User: The target is hypoxanthine-guanine-xanthine phosphoribosyltransferase from Tritrichomonas.

Target sequence: MTETPMMDDLERVLYNQDDIQKRIRELAAELTEFYEDKNPVMICVLTGAVFFYTDLLKHLDFQLEPDYIICSSYSGTKSTGNLTISKDLKTNIEGRHVLVVEDIIDTGLTMYQLLNNLQMRKPASLKVCTLCDKDIGKKAYDVPIDYCGFVVENRYIIGYGFDFHNKYRNLPVIGILKESVYT

Starting minibinder: SELEERADEFVEEMIRLLSRIPAYDPELRALAMALADIVERLEGADEESEEELEEALDDLKDEFERYLERNR

The two are predicted to dock like this:
Amino acid sequence: MTETPMMDDLERVLYNQDDIQKRIRELAAELTEFYEDKNPVMICVLTGAVFFYTDLLKHLDFQLEPDYIICSSYSGTKSTGNLTISKDLKTNIEGRHVLVVEDIIDTGLTMYQLLNNLQMRKPASLKVCTLCDKDIGKKAYDVPIDYCGFVVENRYIIGYGFDFHNKYRNLPVIGILKESVYT
Amino acid sequence: SELEERADEFVEEMIRLLSRIPAYDPELRALAMALADIVERLEGADEESEEELEEALDDLKDEFERYLERNR
Repeated sequence: MTETPMMDDLERVLYNQDDIQKRIRELAAELTEFYEDKNPVMICVLTGAVFFYTDLLKHLDFQLEPDYIICSSYSGTKSTGNLTISKDLKTNIEGRHVLVVEDIIDTGLTMYQLLNNLQMRKPASLKVCTLCDKDIGKKAYDVPIDYCGFVVENRYIIGYGFDFHNKYRNLPVIGILKESVYT
Repeated sequence: SELEERADEFVEEMIRLLSRIPAYDPELRALAMALADIVERLEGADEESEEELEEALDDLKDEFERYLERNR
């Protein structure tokens, strides 16, 4: 990795590339214990999760079916209170073992609504893997997180797919954005 | 729409490629994030924005094809 001006905007690096990849290998081992004989549908929740999802899949040495979904509980900056699915799964998940892969769970609203939607499709199992769980105290929505990479501070997190105004996603680290950038 | 279907096929192709390469590839990851951004912005786009997004998708596909040629 080359030095870039983007690194100057970090208050602190939380996890470097080696930290992230080590944790992903650990998560992959845990997933393998449960899924190796189940041919799961592994759902990437776009946009930010793509780096985590694809790095995770590299370590899964069992039959699985990748898929992805695009959904939102917001219109613009305002929560609509309802889930909007702009791109739905290609796979019929009835009777299938399903893992939803997300980059971060903040309030839990979108994941809560997505899980309710997917549960109605009658999968054999439905679990959640997130790279980051944001420590915001009591979450507004109680989402069971079955596999969690890191618990992170309630700060602006950037890098490794995480953005601020669509910037910093390509940094190979996870870090905290300096307050001076957004104040 | 046809634009959304094109973007979906491109996303599927990108995910398959990213899942198979063994090494960190910042160029490919940047292409993937640009594509994901276009797909996200297509949600709720009006007709004028769709034209801009279609041009962006075409440019990105050309860039991706050049990437594939360099890495055969």

Reply: All structures and binding effects here are computed predictions, untested by experiment.

User: What does I15Y do in the binder's first helix?

Reply: It is predicted to be damaging. The binder has no reliable placement on the target with either isoleucine or tyrosine, so contacts cannot explain why. The starting sequence remains the working design.

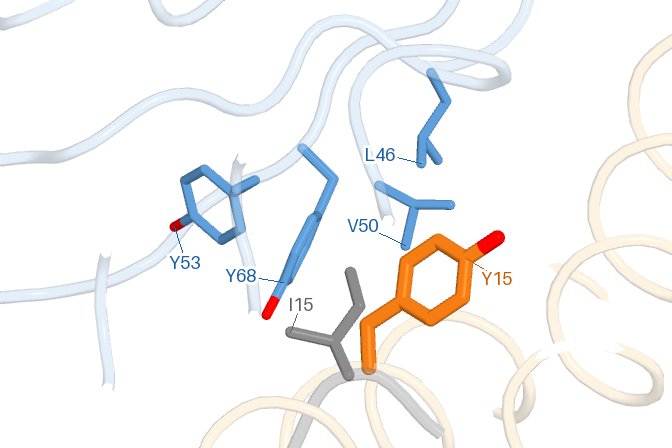
I15Y is shown with the old side chain in gray, the new one in orange, and target L46, V50, Y53 and Y68 in blue. Dashes in these pictures mark polar contacts in a single prediction; the text counts only contacts that most of the models share.

User: What about E43L, in the second helix?

Reply: This swap is predicted to be advantageous and enters the working design. The binder now takes a defined position, with its L43 against target I70 and S86. Leucine probably suits this strand surface because it can cover the target's isoleucine without burying a charge.

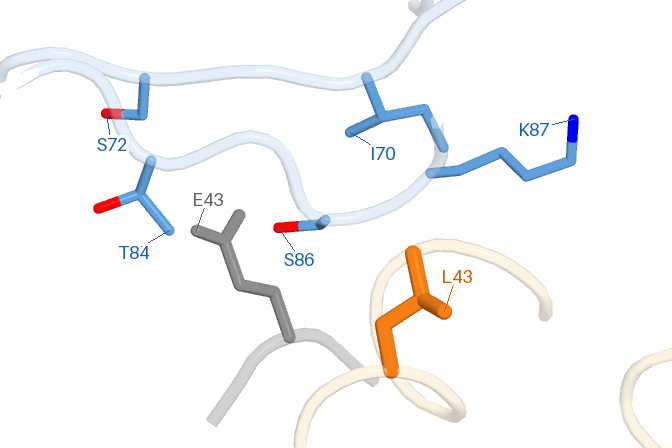
E43L is shown with target I70, S86 and K87.

User: And P22E, in the loop between those helices?

Reply: It is predicted to be tolerated, with no real change, so proline stays. Either residue only grazes target K58, and the glutamate forms no salt bridge. Elsewhere, binder M33 gains contact with target T47 while binder S19 loses target L57.

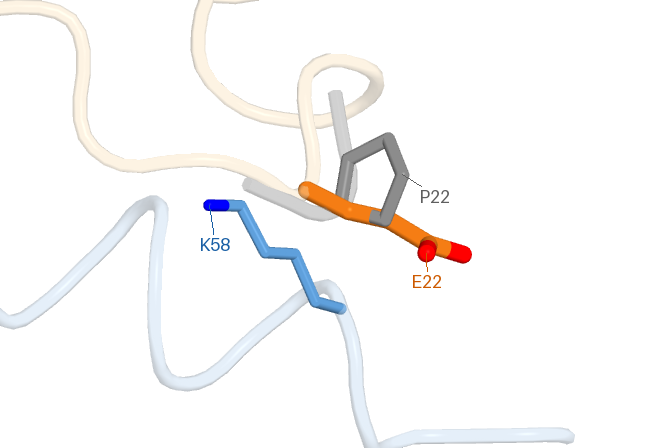
P22E is shown beside target K58.

User: How does the neighboring I21L fare?

Reply: The prediction is that it is damaging, and it is dropped. Binder I21 makes a backbone hydrogen bond to target K58, whereas the leucine version has no dependable placement. Moving the side chain's branch point may disturb the loop shape behind that bond.

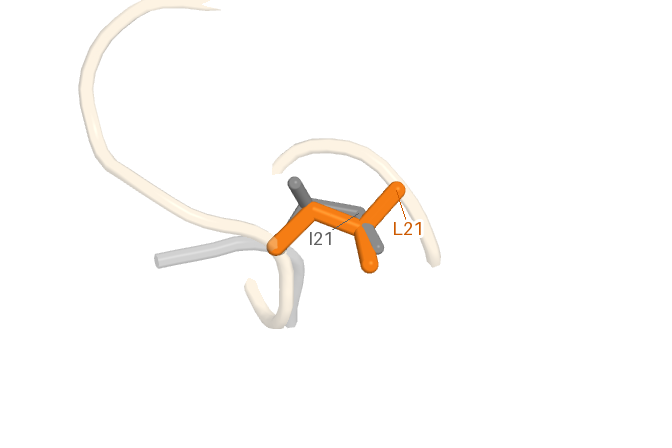
I21L is shown with no target residue close enough to draw.

User: What happens with Y24F, in the same loop?

Reply: It is predicted to be tolerated but neutral, and tyrosine stays. Both rings rest on target P172, which suggests that the hydroxyl adds little at this stage.

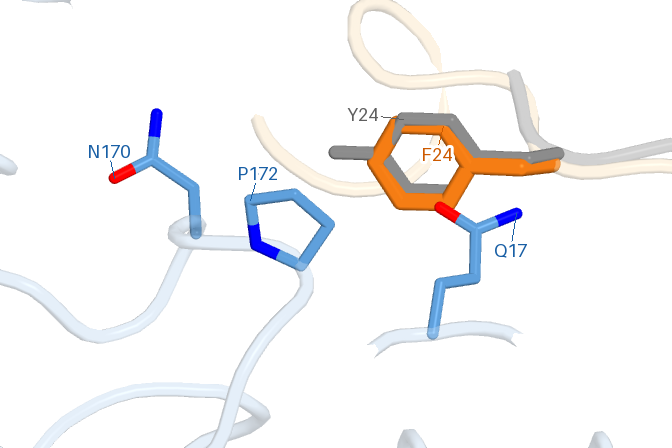
Y24F is shown with target Q17, N170 and P172.

User: What does E12F do in the first helix?

Reply: It is predicted to be advantageous and joins E43L in the working design. Binder E12 touches target K90 and forms a salt bridge with it. Phenylalanine gives up the bridge but lies against target D67, Y68 and K90, while binder L43 picks up target K87. The ring's broader packing seems to outweigh the lost charge pair.

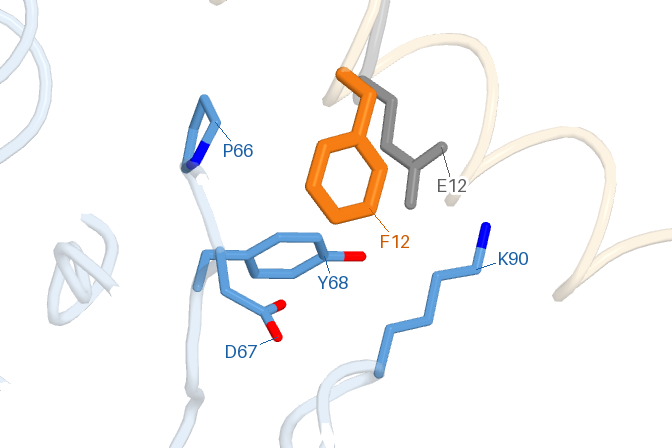
E12F is shown with target D67, Y68 and K90.

User: And L18T, further along that helix?

Reply: This one is predicted to be severely damaging, so leucine stays. Binder L18 sits against target T54, and with threonine the binder's placement becomes uncertain. A shorter, polar residue that is less suited to a helix could weaken both the contact and the fold.

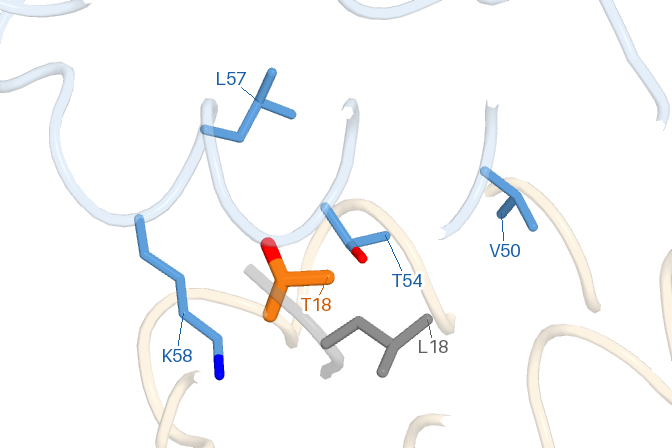
L18T is shown with target V50, T54, L57 and K58.

User: What comes of Y24M in the loop?

Reply: It is predicted to be highly damaging and is discarded. In the working design, binder Y24 rests on target P172 and hydrogen-bonds to the backbone of target N170. Methionine trades both for target Q17. New contacts from binder M33, A36 and E40 to target V50, L46 and I70, respectively, do not compensate. Since phenylalanine is tolerated, the aromatic ring is probably what matters.

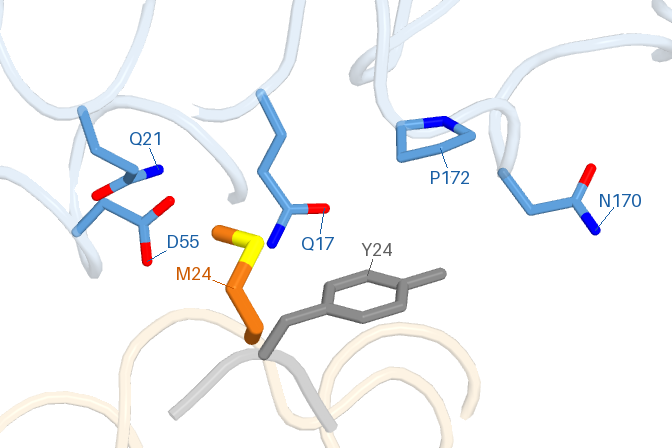
Y24M is shown with target Q17, N170 and P172.

User: How about R29F+A36K, both in the second helix?

Reply: Together they are predicted to be severely damaging, and neither is kept. Binder R29 lies on target F51 and forms a salt bridge with target D55, despite the like charge of target K58 nearby. Phenylalanine keeps F51 and adds target Y160 and N170, but loses the bridge. Binder A36 touches target T47, while lysine also reaches target G48 and V50 and brings a positive charge near target R169.

Elsewhere, binder A32 gains target F51, binder L43 shifts from target K87 to I70, and binder E40 loses its hydrogen bond to target T47. The lost bridge and the new repulsion are both plausible causes, which this round cannot separate.

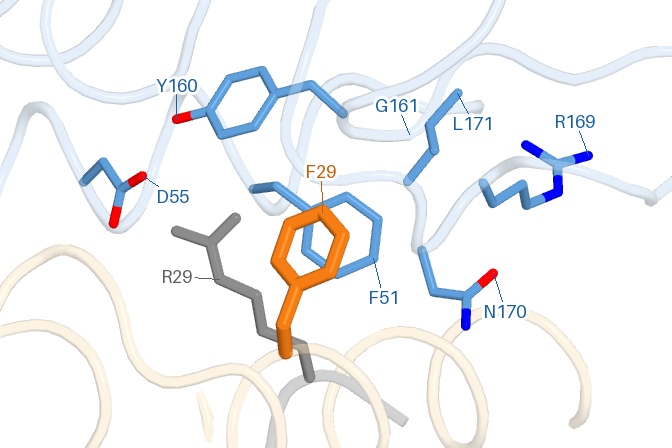
R29F is shown with target F51, D55, Y160 and N170.

User: What does M33I do in that helix?

Reply: It is predicted to be advantageous and is carried forward. Binder M33 contacts target R169, and isoleucine extends this to target F51 and N170. A compact, branched side chain may fill the space beside the aromatic ring better than flexible methionine.

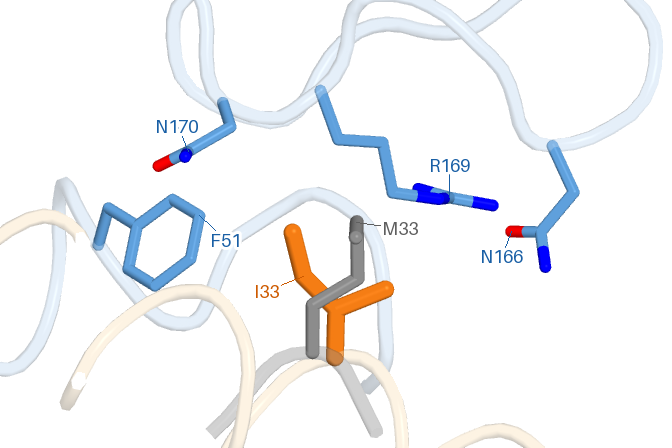
M33I is shown with target F51, R169 and N170.

User: And P26I, at the start of the second helix?

Reply: The swap is predicted to be strongly damaging, so proline remains. Neither residue holds a lasting contact with the target, and binder P22 even gains a backbone hydrogen bond to target K58, so the contacts do not explain the result.

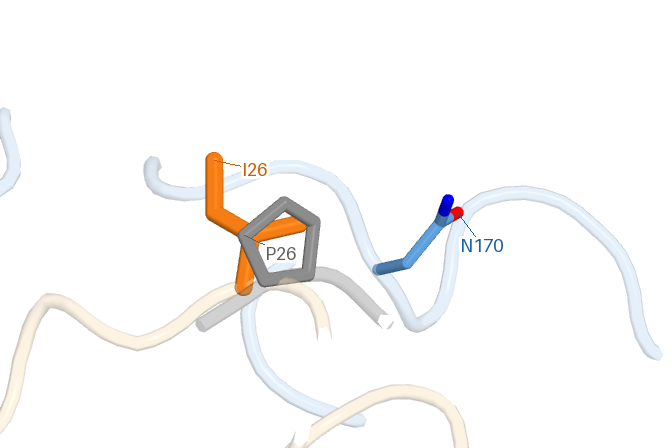
P26I is shown near target N170.

User: What about R29L alone?

Reply: It is predicted to be severely damaging, and arginine is retained. Leucine still touches target F51 but cannot form the salt bridge to target D55. Both nonpolar replacements at binder position 29 lose this bridge, suggesting that packing cannot stand in for the charge.

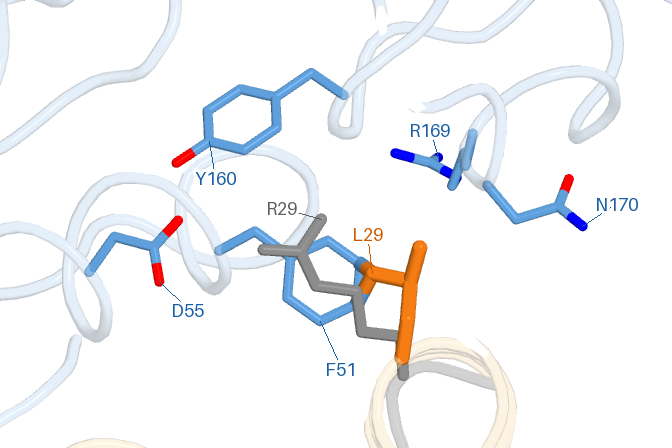
R29L is shown with target F51, D55 and Y160.

User: How does F12Y+E40K fare, across the first and second helices?

Reply: The pair is predicted to be highly damaging and is left out. Binder Y12 keeps the phenylalanine's contacts, adds packing with target K87, and hydrogen-bonds to target D67 and K87. Binder I15 also gains target Y68. Meanwhile, E40K exchanges a hydrogen bond to target T47 for contact with target I70. Losing that bond or burying the new hydroxyl could be costly, but neither swap is tested alone.

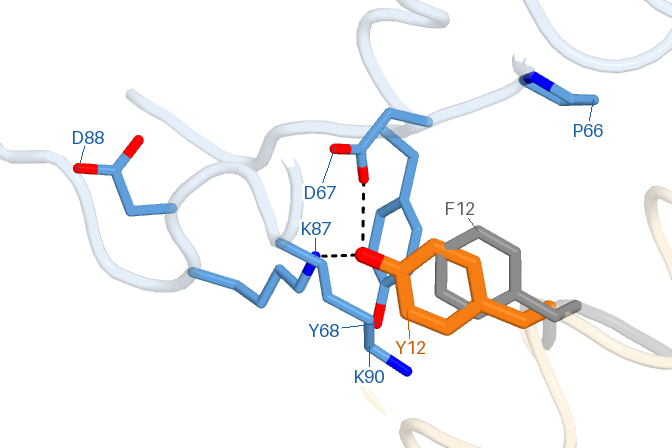
F12Y is shown with target D67, Y68, K87 and K90.

User: What does I21V do in the loop?

Reply: It is predicted to be advantageous, and the working design takes it. The backbone hydrogen bond to target K58 persists, and binder P22 now bonds to K58 too. Binder Y24 gains target Q17 while losing its bond to target N170. Valine, like isoleucine and unlike leucine, branches next to the backbone, so it may preserve the loop's shape while its smaller size lets the loop settle.

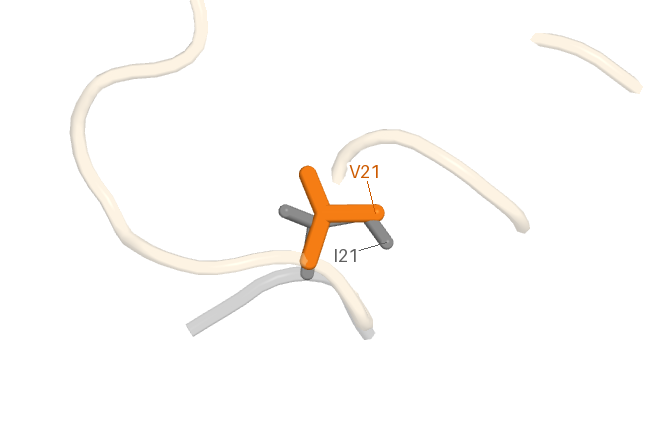
I21V is shown with no target residue within drawing distance.

User: What about P26I on this working design?

Reply: Again it is predicted to be strongly damaging and is not adopted. Binder position 26 has no stable target contact before or after, but this time binder P22 loses its bond to target K58 and binder Y24 loses target Q17. The two rounds together suggest a structural role for proline, perhaps in starting the helix.

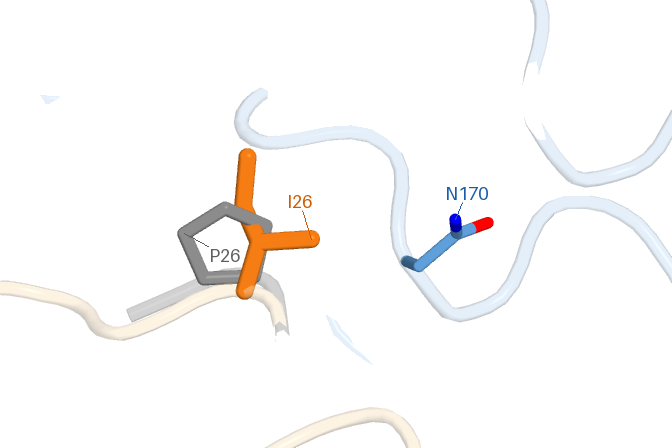
P26I is shown with target N170.

User: And S19V, in the first helix?

Reply: It is predicted to be tolerated, with no net gain, so serine stays. Binder S19 touches target L57, and valine adds target T54 and K58. However, binder I15 loses target Y53, which may offset the extra packing.

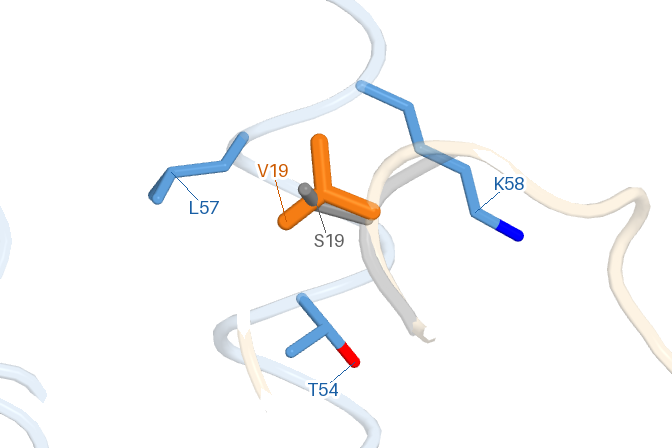
S19V is shown with target T54, L57 and K58.

User: What happens with I15A?

Reply: Alanine is predicted to be severely damaging here and is rejected. Binder I15 nestles against target Y53 and T54, and trimming it leaves the binder without a reliable placement. With tyrosine also unfavorable earlier, the site appears to prefer a medium-sized aliphatic residue.

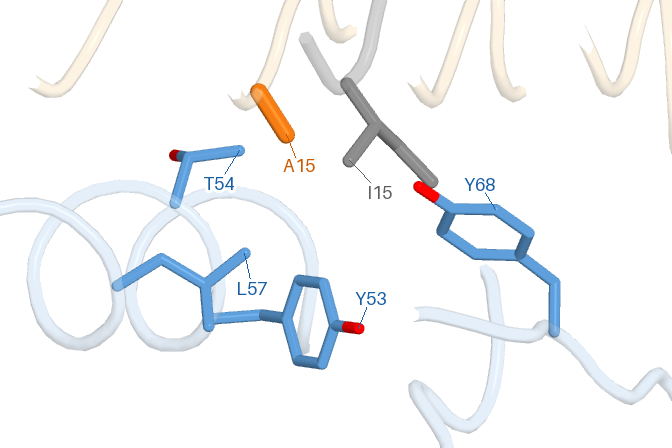
I15A is shown with target Y53, T54, L57 and Y68.

User: How about A36L+A56E, in the second and third helices?

Reply: The combination is predicted to be advantageous, and both are kept. Binder A36 touches only target T47, whereas leucine spans target L46, T47 and V50. Binder L18 also gains target F51. Leucine plausibly fills this largely nonpolar patch without the charge that lysine brings. Binder position 56 has no persistent target contact with either residue, but it could affect the fold, so the credit belongs to the pair.

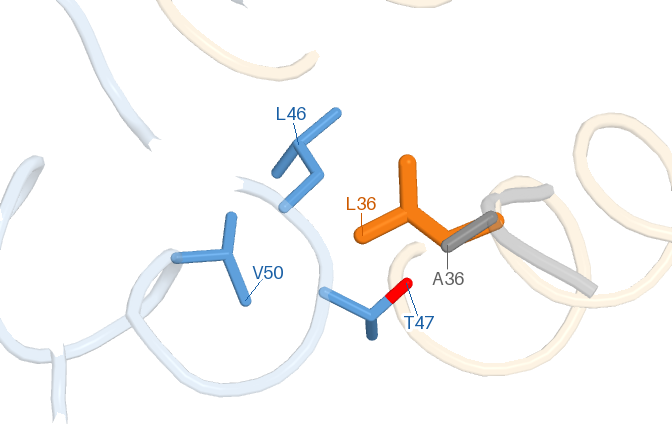
A36L is shown with target L46, T47 and V50.

User: Which design is best overall?

Reply: It carries E12F+I21V+M33I+A36L+E43L+A56E. Together these swaps are predicted to be highly advantageous over the start, and the interface is modeled with confidence.

Final sequence: SELEERADEFVFEMIRLLSRVPAYDPELRALAIALLDIVERLLGADEESEEELEEELDDLKDEFERYLERNR

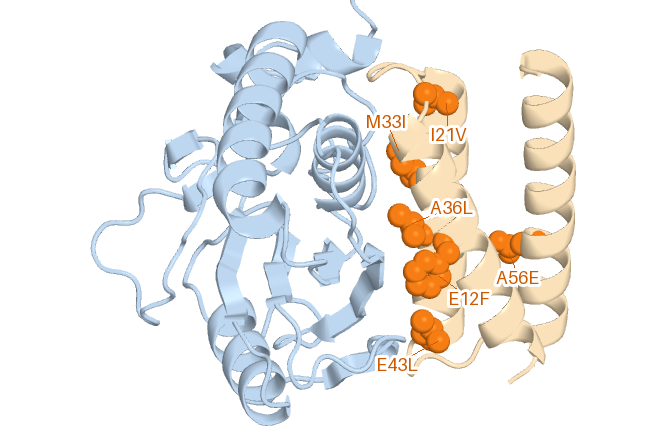
The whole final complex is shown with the target in pale blue, the binder in pale orange, and side chains that differ from the start as orange spheres.

User: What does this target want from a binder?

Reply: The predictions favor nonpolar packing from two helices, supported by specific polar contacts. On the binder's first helix, that means phenylalanine at 12 against target D67, Y68 and K90, and medium-sized aliphatic residues at 15 and 18 over target F51, Y53 and T54. Binder D8 adds salt bridges to target K87 and K90, though no swap tests them.

In the binder's loop, they favor valine at 21, backbone bonding to target K58, and an aromatic ring at 24 on target P172. On its second helix, they favor proline at 26, arginine at 29 for target D55, isoleucine at 33 beside target F51, and leucine at 43 by target S86. Leucine at 36 and glutamate at 40, both meeting target T47, have support only from paired swaps.

The predictions argue against shrinking binder residues 15 or 18, placing tyrosine at 15 or leucine at 21, and removing the ring at 24, the proline at 26 or the charge at 29. Positive charge near target R169 is also suspect, and extra contacts alone do not ensure better predicted binding.